# Shaping a nanobody against Csm2

Our target is the CRISPR system Cms protein Csm2 from Alicyclobacillaceae: MTQPPRQDKNGSSAGPNASRPQSRPAPTYNNGYSSAYLAKGYYTDDSKKQIRREIIVEDAERIAHALFSKKMTSTTLYRFFNILRVAYDQLQADKKRDFRAVVNKIDILEPEAKKAVQRDVAPHMFFNFIRDNVRLARQGEENLRAFLRHYQSVICYFPENKKN

Our starting binder is this nanobody: QVQLVESGGGLVQPGGSLRLSCAASGSGFSFTNMGWYRQAPGEQRESVASMFIGRFTFYADSVKGRFTISRDNAKNTVALQMNSLKPEDTAVYYCHAEHLSRDEDLDYWGQGTQVTVSS

Predicted structure:
Amino acid sequence: MTQPPRQDKNGSSAGPNASRPQSRPAPTYNNGYSSAYLAKGYYTDDSKKQIRREIIVEDAERIAHALFSKKMTSTTLYRFFNILRVAYDQLQADKKRDFRAVVNKIDILEPEAKKAVQRDVAPHMFFNFIRDNVRLARQGEENLRAFLRHYQSVICYFPENKKN
Amino acid sequence: QVQLVESGGGLVQPGGSLRLSCAASGSGFSFTNMGWYRQAPGEQRESVASMFIGRFTFYADSVKGRFTISRDNAKNTVALQMNSLKPEDTAVYYCHAEHLSRDEDLDYWGQGTQVTVSS
Repeated sequence: MTQPPRQDKNGSSAGPNASRPQSRPAPTYNNGYSSAYLAKGYYTDDSKKQIRREIIVEDAERIAHALFSKKMTSTTLYRFFNILRVAYDQLQADKKRDFRAVVNKIDILEPEAKKAVQRDVAPHMFFNFIRDNVRLARQGEENLRAFLRHYQSVICYFPENKKN
Repeated sequence: QVQLVESGGGLVQPGGSLRLSCAASGSGFSFTNMGWYRQAPGEQRESVASMFIGRFTFYADSVKGRFTISRDNAKNTVALQMNSLKPEDTAVYYCHAEHLSRDEDLDYWGQGTQVTVSS
């Protein structure tokens, strides 16, 4: 039922080779982004029928405003949304409903987000947002649908460019 | 009861133009995303162009600069102006509309309209 989080609370992550401590750069500023809001997954319960309101409203609005304040462009934000949307549309149109083929298409979002950060067209929090949500979305059709709805809400809350 | 009806397909010479149109009826609401997919024989269906809530457009790299998507949200219609057509654009073009909300997962496809680009 519950898919295990990739990173668990106690630092004994992944497997026996995930030993502690590792020297890693301390995150100095995630600028208000944290994966904590995903800890309970997307849904109100294990039936996965109703997406949590926080995912659609409060968390989406907070993420949208943080991305905007860090100069995320609407062009880049929508480009990634479209990759996700097309993957979902492919699944819905596929008579075999081959989710593994769709997973391949959404797994590219993480390296593509890394490239966008390296090219300075997306803030680092956007990479973290993509990585954390893809990890859930690749678990099944219900989580993919929820990520798409979450991302759609982020776009809806993303401030419009002011022209003069 | 929602129905998507495409029109505007046909046979055209390379370099020519066509305008596809799609009207959605029976929904009672405006779709959050409308757009066009195409599929050639033996190939996967690919997204050609789409417009999300009238603010954001997407174009496949193969059609950028040649195709223009437009919407009339009041009439729930979407159009695709296709210029400088190439034989590679030959395909069945499908209108797609979706409304994804917290409680609804509604998407609809047209039956498709043939576009053929040949001498």

The site is mostly helical. At the outset, the binder's CDR2 covers the target's Tyr78, Phe81 and Ile155, its CDR3 reaches Arg145 and Arg149, and its framework meets Arg85 and Asp89. Every structure and binding effect here is computed, not measured. Numbering runs sequentially along each chain, without an antibody scheme.

## Trial 1: N33A

If N33A is engineered into this binder, the target is predicted to find it a looser partner. Asn33, in CDR1, hydrogen-bonds to the target's Tyr78 and rests against Arg85. Alanine lacks both the amide and the reach, which may be why the variant has no dependable placement.

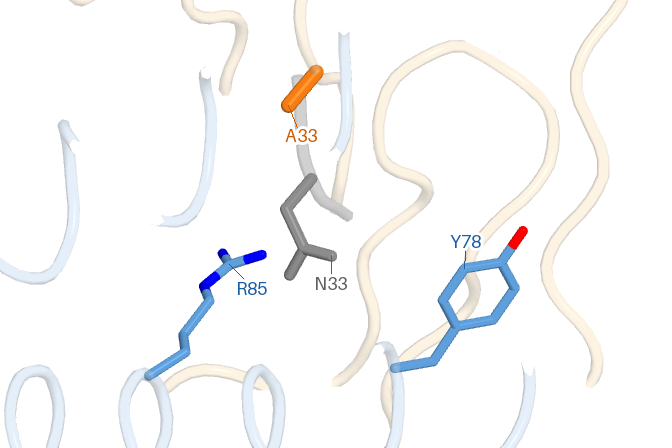
N33A near the target's Tyr78 and Arg85, with the old side chain gray, the new one orange and target residues blue. Only one of the repeated predictions is pictured each time, with dashes for its possible hydrogen bonds; the text follows the consensus of the predictions, so the two can differ.

## Trial 2: L100N

Carrying L100N, the binder is predicted to bind less well than the running best. Leu100, in CDR3, lies against the target's Leu148 and Arg149, with its backbone hydrogen-bonded to Gln152. Polar asparagine plausibly gives up that greasy contact, though the new complex is too uncertain to inspect.

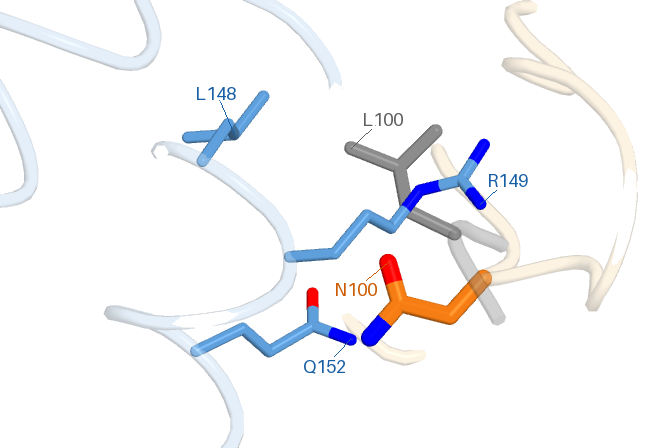
L100N laid onto the earlier pose, near the target's Leu148, Arg149 and Gln152.

## Trial 3: I53L

All told, the I53L variant is expected to bind the target more weakly. Ile53, in CDR2, has no lasting contact with the target, yet moving its side-chain branch leaves the docking unresolved. The contacts do not explain this.

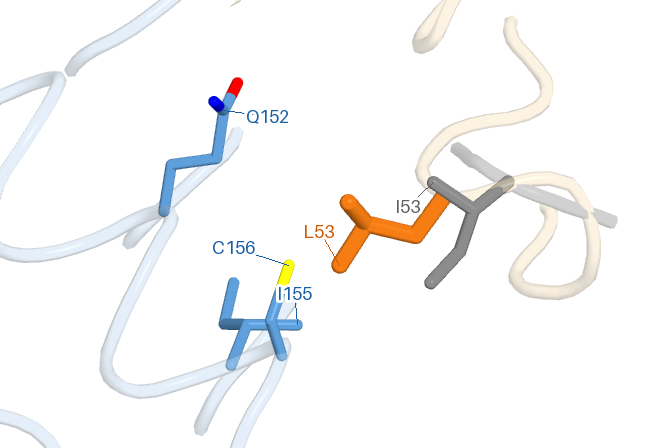
I53L laid onto the earlier pose, near the target's Gln152, Ile155 and Cys156.

## Trial 4: F52W, I53L and D103T

The F52W, I53L, D103T variant is built from the running best, and it is predicted to be the stronger binder. The pose shifts. In CDR2, Phe52 lay against the target's Tyr78, Phe81, Gln152, Ile155 and Cys156. Trp52 keeps Phe81 and Gln152 and trades the others for Arg85, Tyr88 and Leu148, a mix of rings and long side chains that should suit a broad indole. The binder's Leu53 now meets the target's Gln152, and Thr103 in CDR3 settles against Gln50, which aspartate only grazed.

The framework moves too. Its Tyr37 exchanges hydrogen bonds to the target's Arg85 and Asp89 for packing on Gln92 and Ala93, and its Gln39 bonds to Lys95. I53L hurt on its own, so context matters, but we cannot divide the credit. All three mutations carry forward.

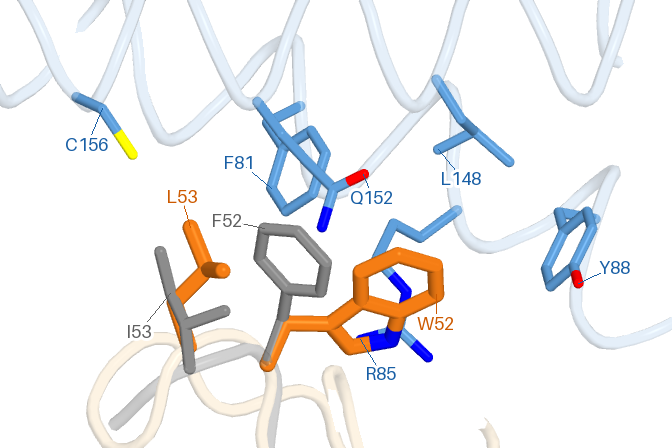
F52W and I53L, with the old binder laid onto the new pose, among the target's Phe81, Arg85, Tyr88, Leu148 and Gln152.

## Trial 5: S50E and L53N

If S50E and L53N go into this binder, the target is predicted to find it a far looser partner. No clear arrangement emerges. Ser50, in CDR2, skims the target's Arg85 and Asp89, so glutamate could crowd them or repel the aspartate. Asn53, meanwhile, replaces the nonpolar side chain lying on the target's Gln152. Either could be responsible.

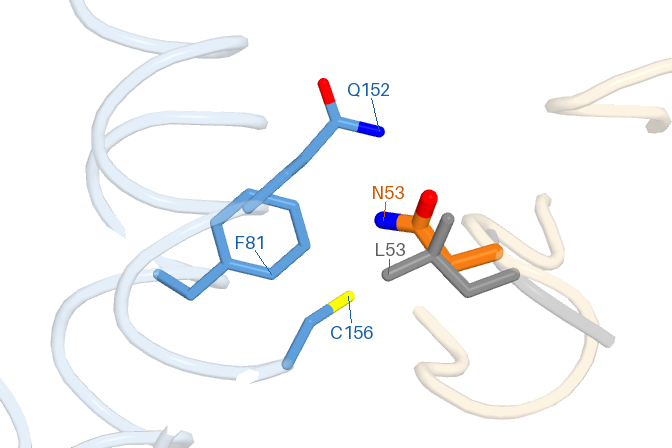
L53N laid onto the earlier pose, near the target's Phe81, Gln152 and Cys156.

## Trial 6: R102L, T103P and D107F

Carrying R102L, T103P and D107F, all in CDR3, the binder is about unchanged in predicted binding. Arg102 hydrogen-bonded to the backbone of the target's Ile51 and leaned on Gln50, Arg53 and Ile56. Leucine keeps only Ile56. Pro103 loosens the contact with the target's Gln50, and Phe107, like the aspartate before it, hardly reaches the target. The binder's Tyr37 regains its bond to the target's Asp89, so gains may offset losses. We keep the running best.

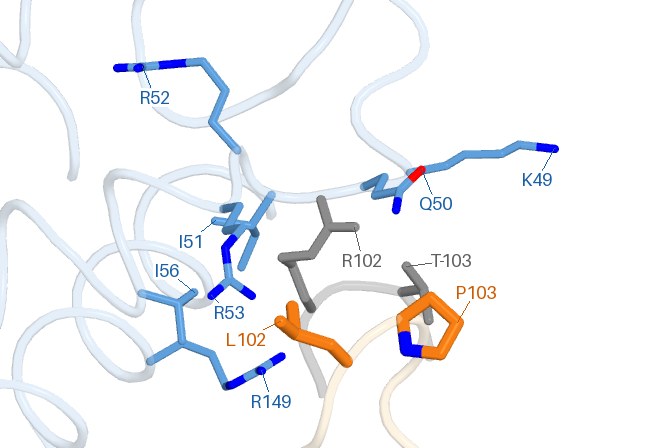
R102L and T103P near the target's Lys49, Gln50, Ile51 and Ile56.

## Trial 7: R102T and D105E

All told, the R102T, D105E variant is expected to bind the target about as before. The pose shifts, and neither new CDR3 residue holds a contact. Asp105's salt bridges to the target's Arg145 and Arg149 vanish, but the binder's Glu98 picks up Arg149, perhaps compensating. Neither mutation is kept.

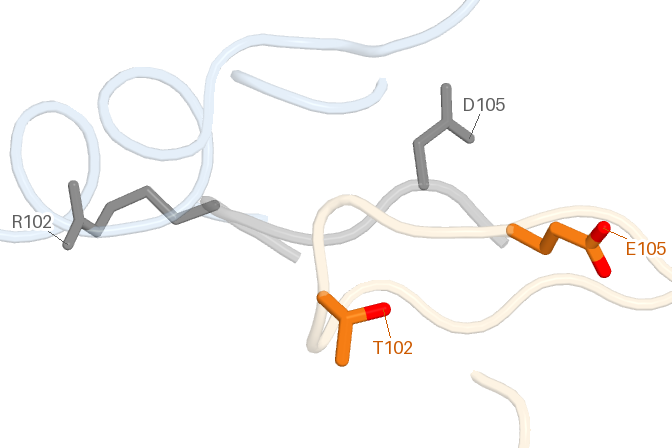
R102T and D105E, with the old binder laid onto the new pose and no target residue close enough to draw.

## Trial 8: R55K, F58L and H96Y

Built from the running best, the R55K, F58L, H96Y variant is predicted to be much the weaker binder. In CDR2, Arg55 formed a salt bridge with the target's Glu160, and lysine keeps the charge with less reach. The binder's Phe58 and His96 only brushed the target's Arg85 and Gln92, respectively. With no trustworthy model of the complex, these contacts leave so large a loss unexplained.

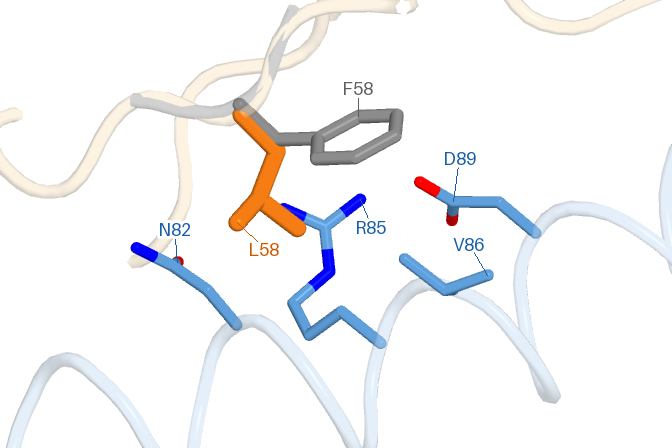
F58L laid onto the earlier pose, near the target's Asn82, Arg85, Val86 and Asp89.

## Trial 9: F56M and R102V

If F56M and R102V are engineered into this binder, the target is predicted to find it a tighter partner. In CDR2, Met56 keeps phenylalanine's contacts with the target's Tyr78 and Ile155 and adds Phe81, perhaps because a flexible chain fits this hydrophobic patch better. The binder's Leu53 also reaches the target's Ile155 and Cys156. Val102 gives up arginine's bonds to the target's Ile51 and makes only glancing contact. Neither mutation is isolated, and both carry forward.

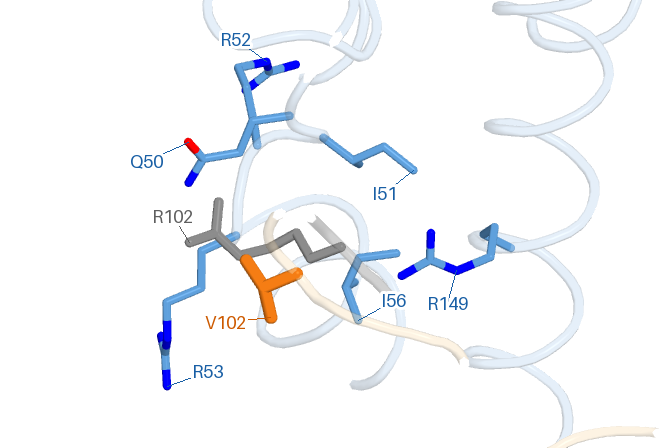
R102V near the target's Gln50, Ile51, Arg53 and Ile56.

## Trial 10: W52Q and L100Q

Carrying W52Q and L100Q, the binder is severely impaired in predicted binding and finds no convincing position. Glutamine cannot match the surface that Trp52 spreads across the target's Phe81, Arg85, Tyr88, Leu148 and Gln152. That is the likelier cause, although replacing Leu100 against the target's Arg149 may contribute.

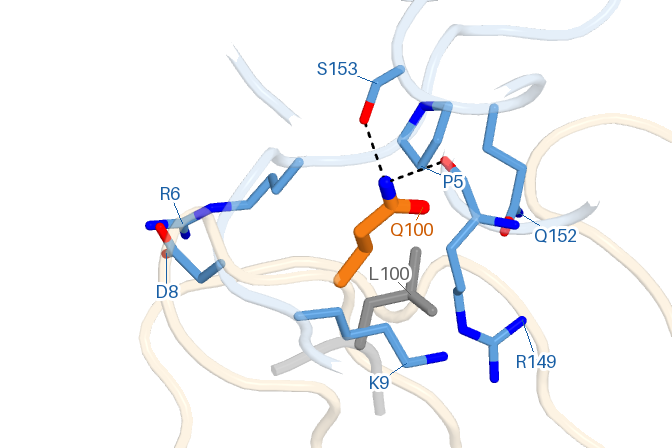
L100Q near the target's Arg149, Gln152 and Ser153.

## Trial 11: R55P and F58Y

All told, the R55P, F58Y variant is expected to bind far more weakly, and its placement is uncertain. Arg55 has no stable contact in the running best, but proline could distort CDR2. The binder's Phe58 now sits against the target's Phe81, Asn82 and Arg85, where an added hydroxyl may not fit. We cannot separate the two effects.

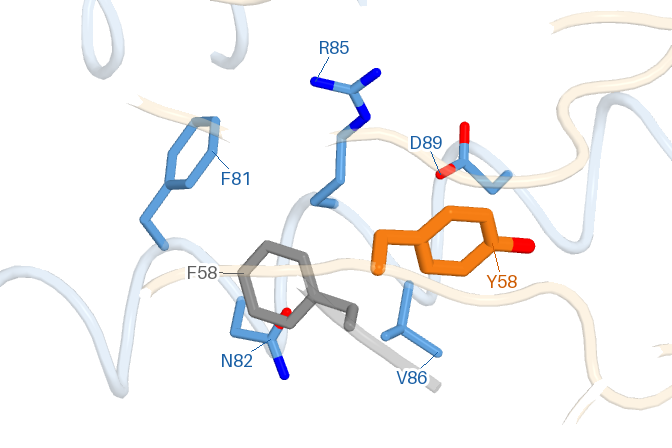
F58Y near the target's Phe81, Asn82 and Arg85.

## Trial 12: L100N

The L100N variant is built from the running best, and it is predicted to be by far the stronger binder. Asn100 keeps leucine's contact with the target's Arg149 and adds a hydrogen bond to Gln152. The binder's Val102 also settles against the target's Arg53.

Why did the same mutation hurt in trial 2? There, Leu100 also covered the target's Leu148. Here Trp52 covers it, plausibly freeing position 100 for polar work. L100N carries forward.

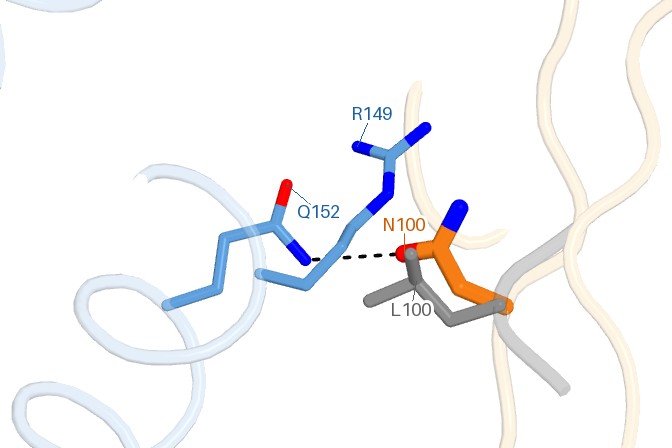
L100N beside the target's Arg149 and Gln152.

## Trial 13: S50F, F58G and D105A

If S50F, F58G and D105A go into this binder, the target is predicted to find it a much looser partner. Phe50 adds bulk near the target's Arg85 and Asp89, Gly58 removes the ring against Phe81 and Asn82, and Ala105 cannot form salt bridges with Arg145 and Arg149. Any of these could explain why no reliable complex appears.

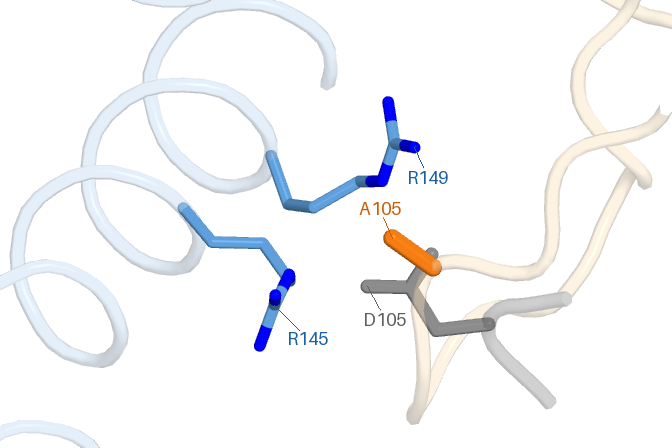
D105A near the target's Arg145 and Arg149.

## Trial 14: L53G and N100L

Carrying L53G and N100L, the binder is greatly impaired in predicted binding. Leu100 gives up the side-chain hydrogen bond to the target's Gln152, and Gly53 removes the packing on Gln152, Ile155 and Cys156. The trial 9 design docked with Leu100 in place, whereas this one has no settled position, which implicates the glycine as well.

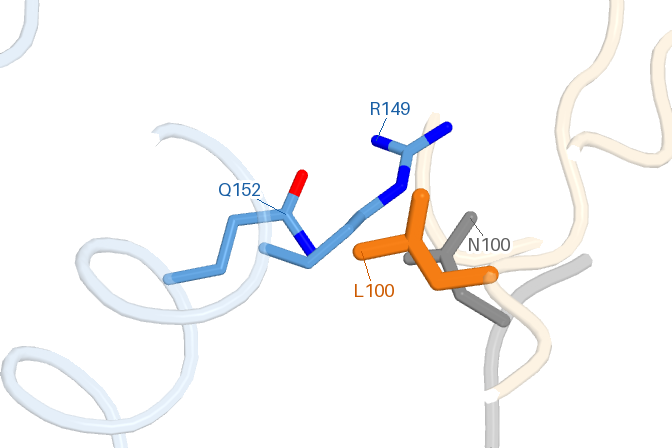
N100L laid onto the earlier pose, near the target's Arg149 and Gln152.

## Trial 15: F58Y, E98R and N100D

All told, the F58Y, E98R, N100D variant is expected to bind far more weakly. The pose shifts, and Tyr58 keeps only the target's Asn82. In CDR3, Glu98 had bonded to the target's Tyr88 and Arg149, while Arg98 pairs with Asp89 instead. Asp100 preserves asparagine's contacts, but the binder's Asn33 and Gln39 lose their bonds to the target's Gln152 and Lys95. Reversing a charge beside the target's Arg149 is a plausible cause, though it is not isolated.

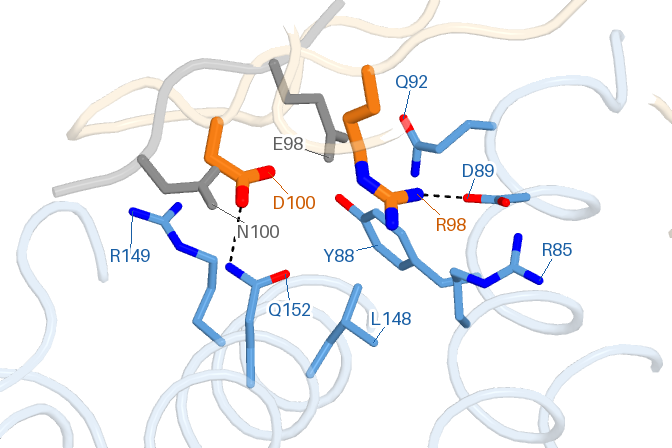
E98R and N100D near the target's Tyr88, Asp89, Arg149 and Gln152.

## What this target wants

The overall best comes from trial 12 and carries F52W, I53L, F56M, L100N, R102V and D103T. Its interface is modelled with confidence, and it is predicted to bind far better than the starting design.

Here is its sequence: QVQLVESGGGLVQPGGSLRLSCAASGSGFSFTNMGWYRQAPGEQRESVASMWLGRMTFYADSVKGRFTISRDNAKNTVALQMNSLKPEDTAVYYCHAEHNSVTEDLDYWGQGTQVTVSS

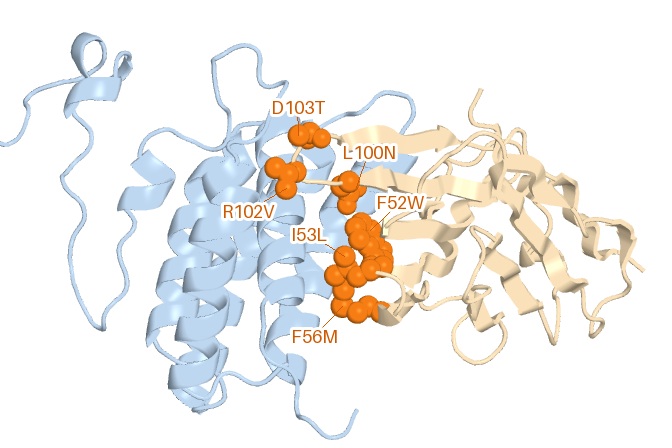
The final complex, with the target pale blue, the binder pale orange and side chains that differ from the start as orange spheres.

The predictions favor a hydrophobic CDR2. That means a broad aromatic at 52 across the target's Phe81, Tyr88 and Leu148, leucine at 53 and methionine at 56 around Ile155, and phenylalanine at 58 against Phe81 and Asn82.

Around that core they favor polar partners. The binder's Asn33 and Asn100 bond to the target's Gln152, although Asn100 helps only in the later setting. Acidic residues at 98 and 105 meet the target's Arg149 and Arg145, and the binder's Arg55 meets Glu160. From the framework, Tyr37 and Gln39 bond to the target's Asp89 and Lys95. Binder position 102 appears comparatively tolerant.

The predictions argue against alanine at 33 in the starting pose. More tentatively, because these mutations came in groups, they discourage enlarging Ser50, shrinking the side chains at 52 or 53 or making them polar, replacing Arg55 or Phe58, and putting a positive charge at 98.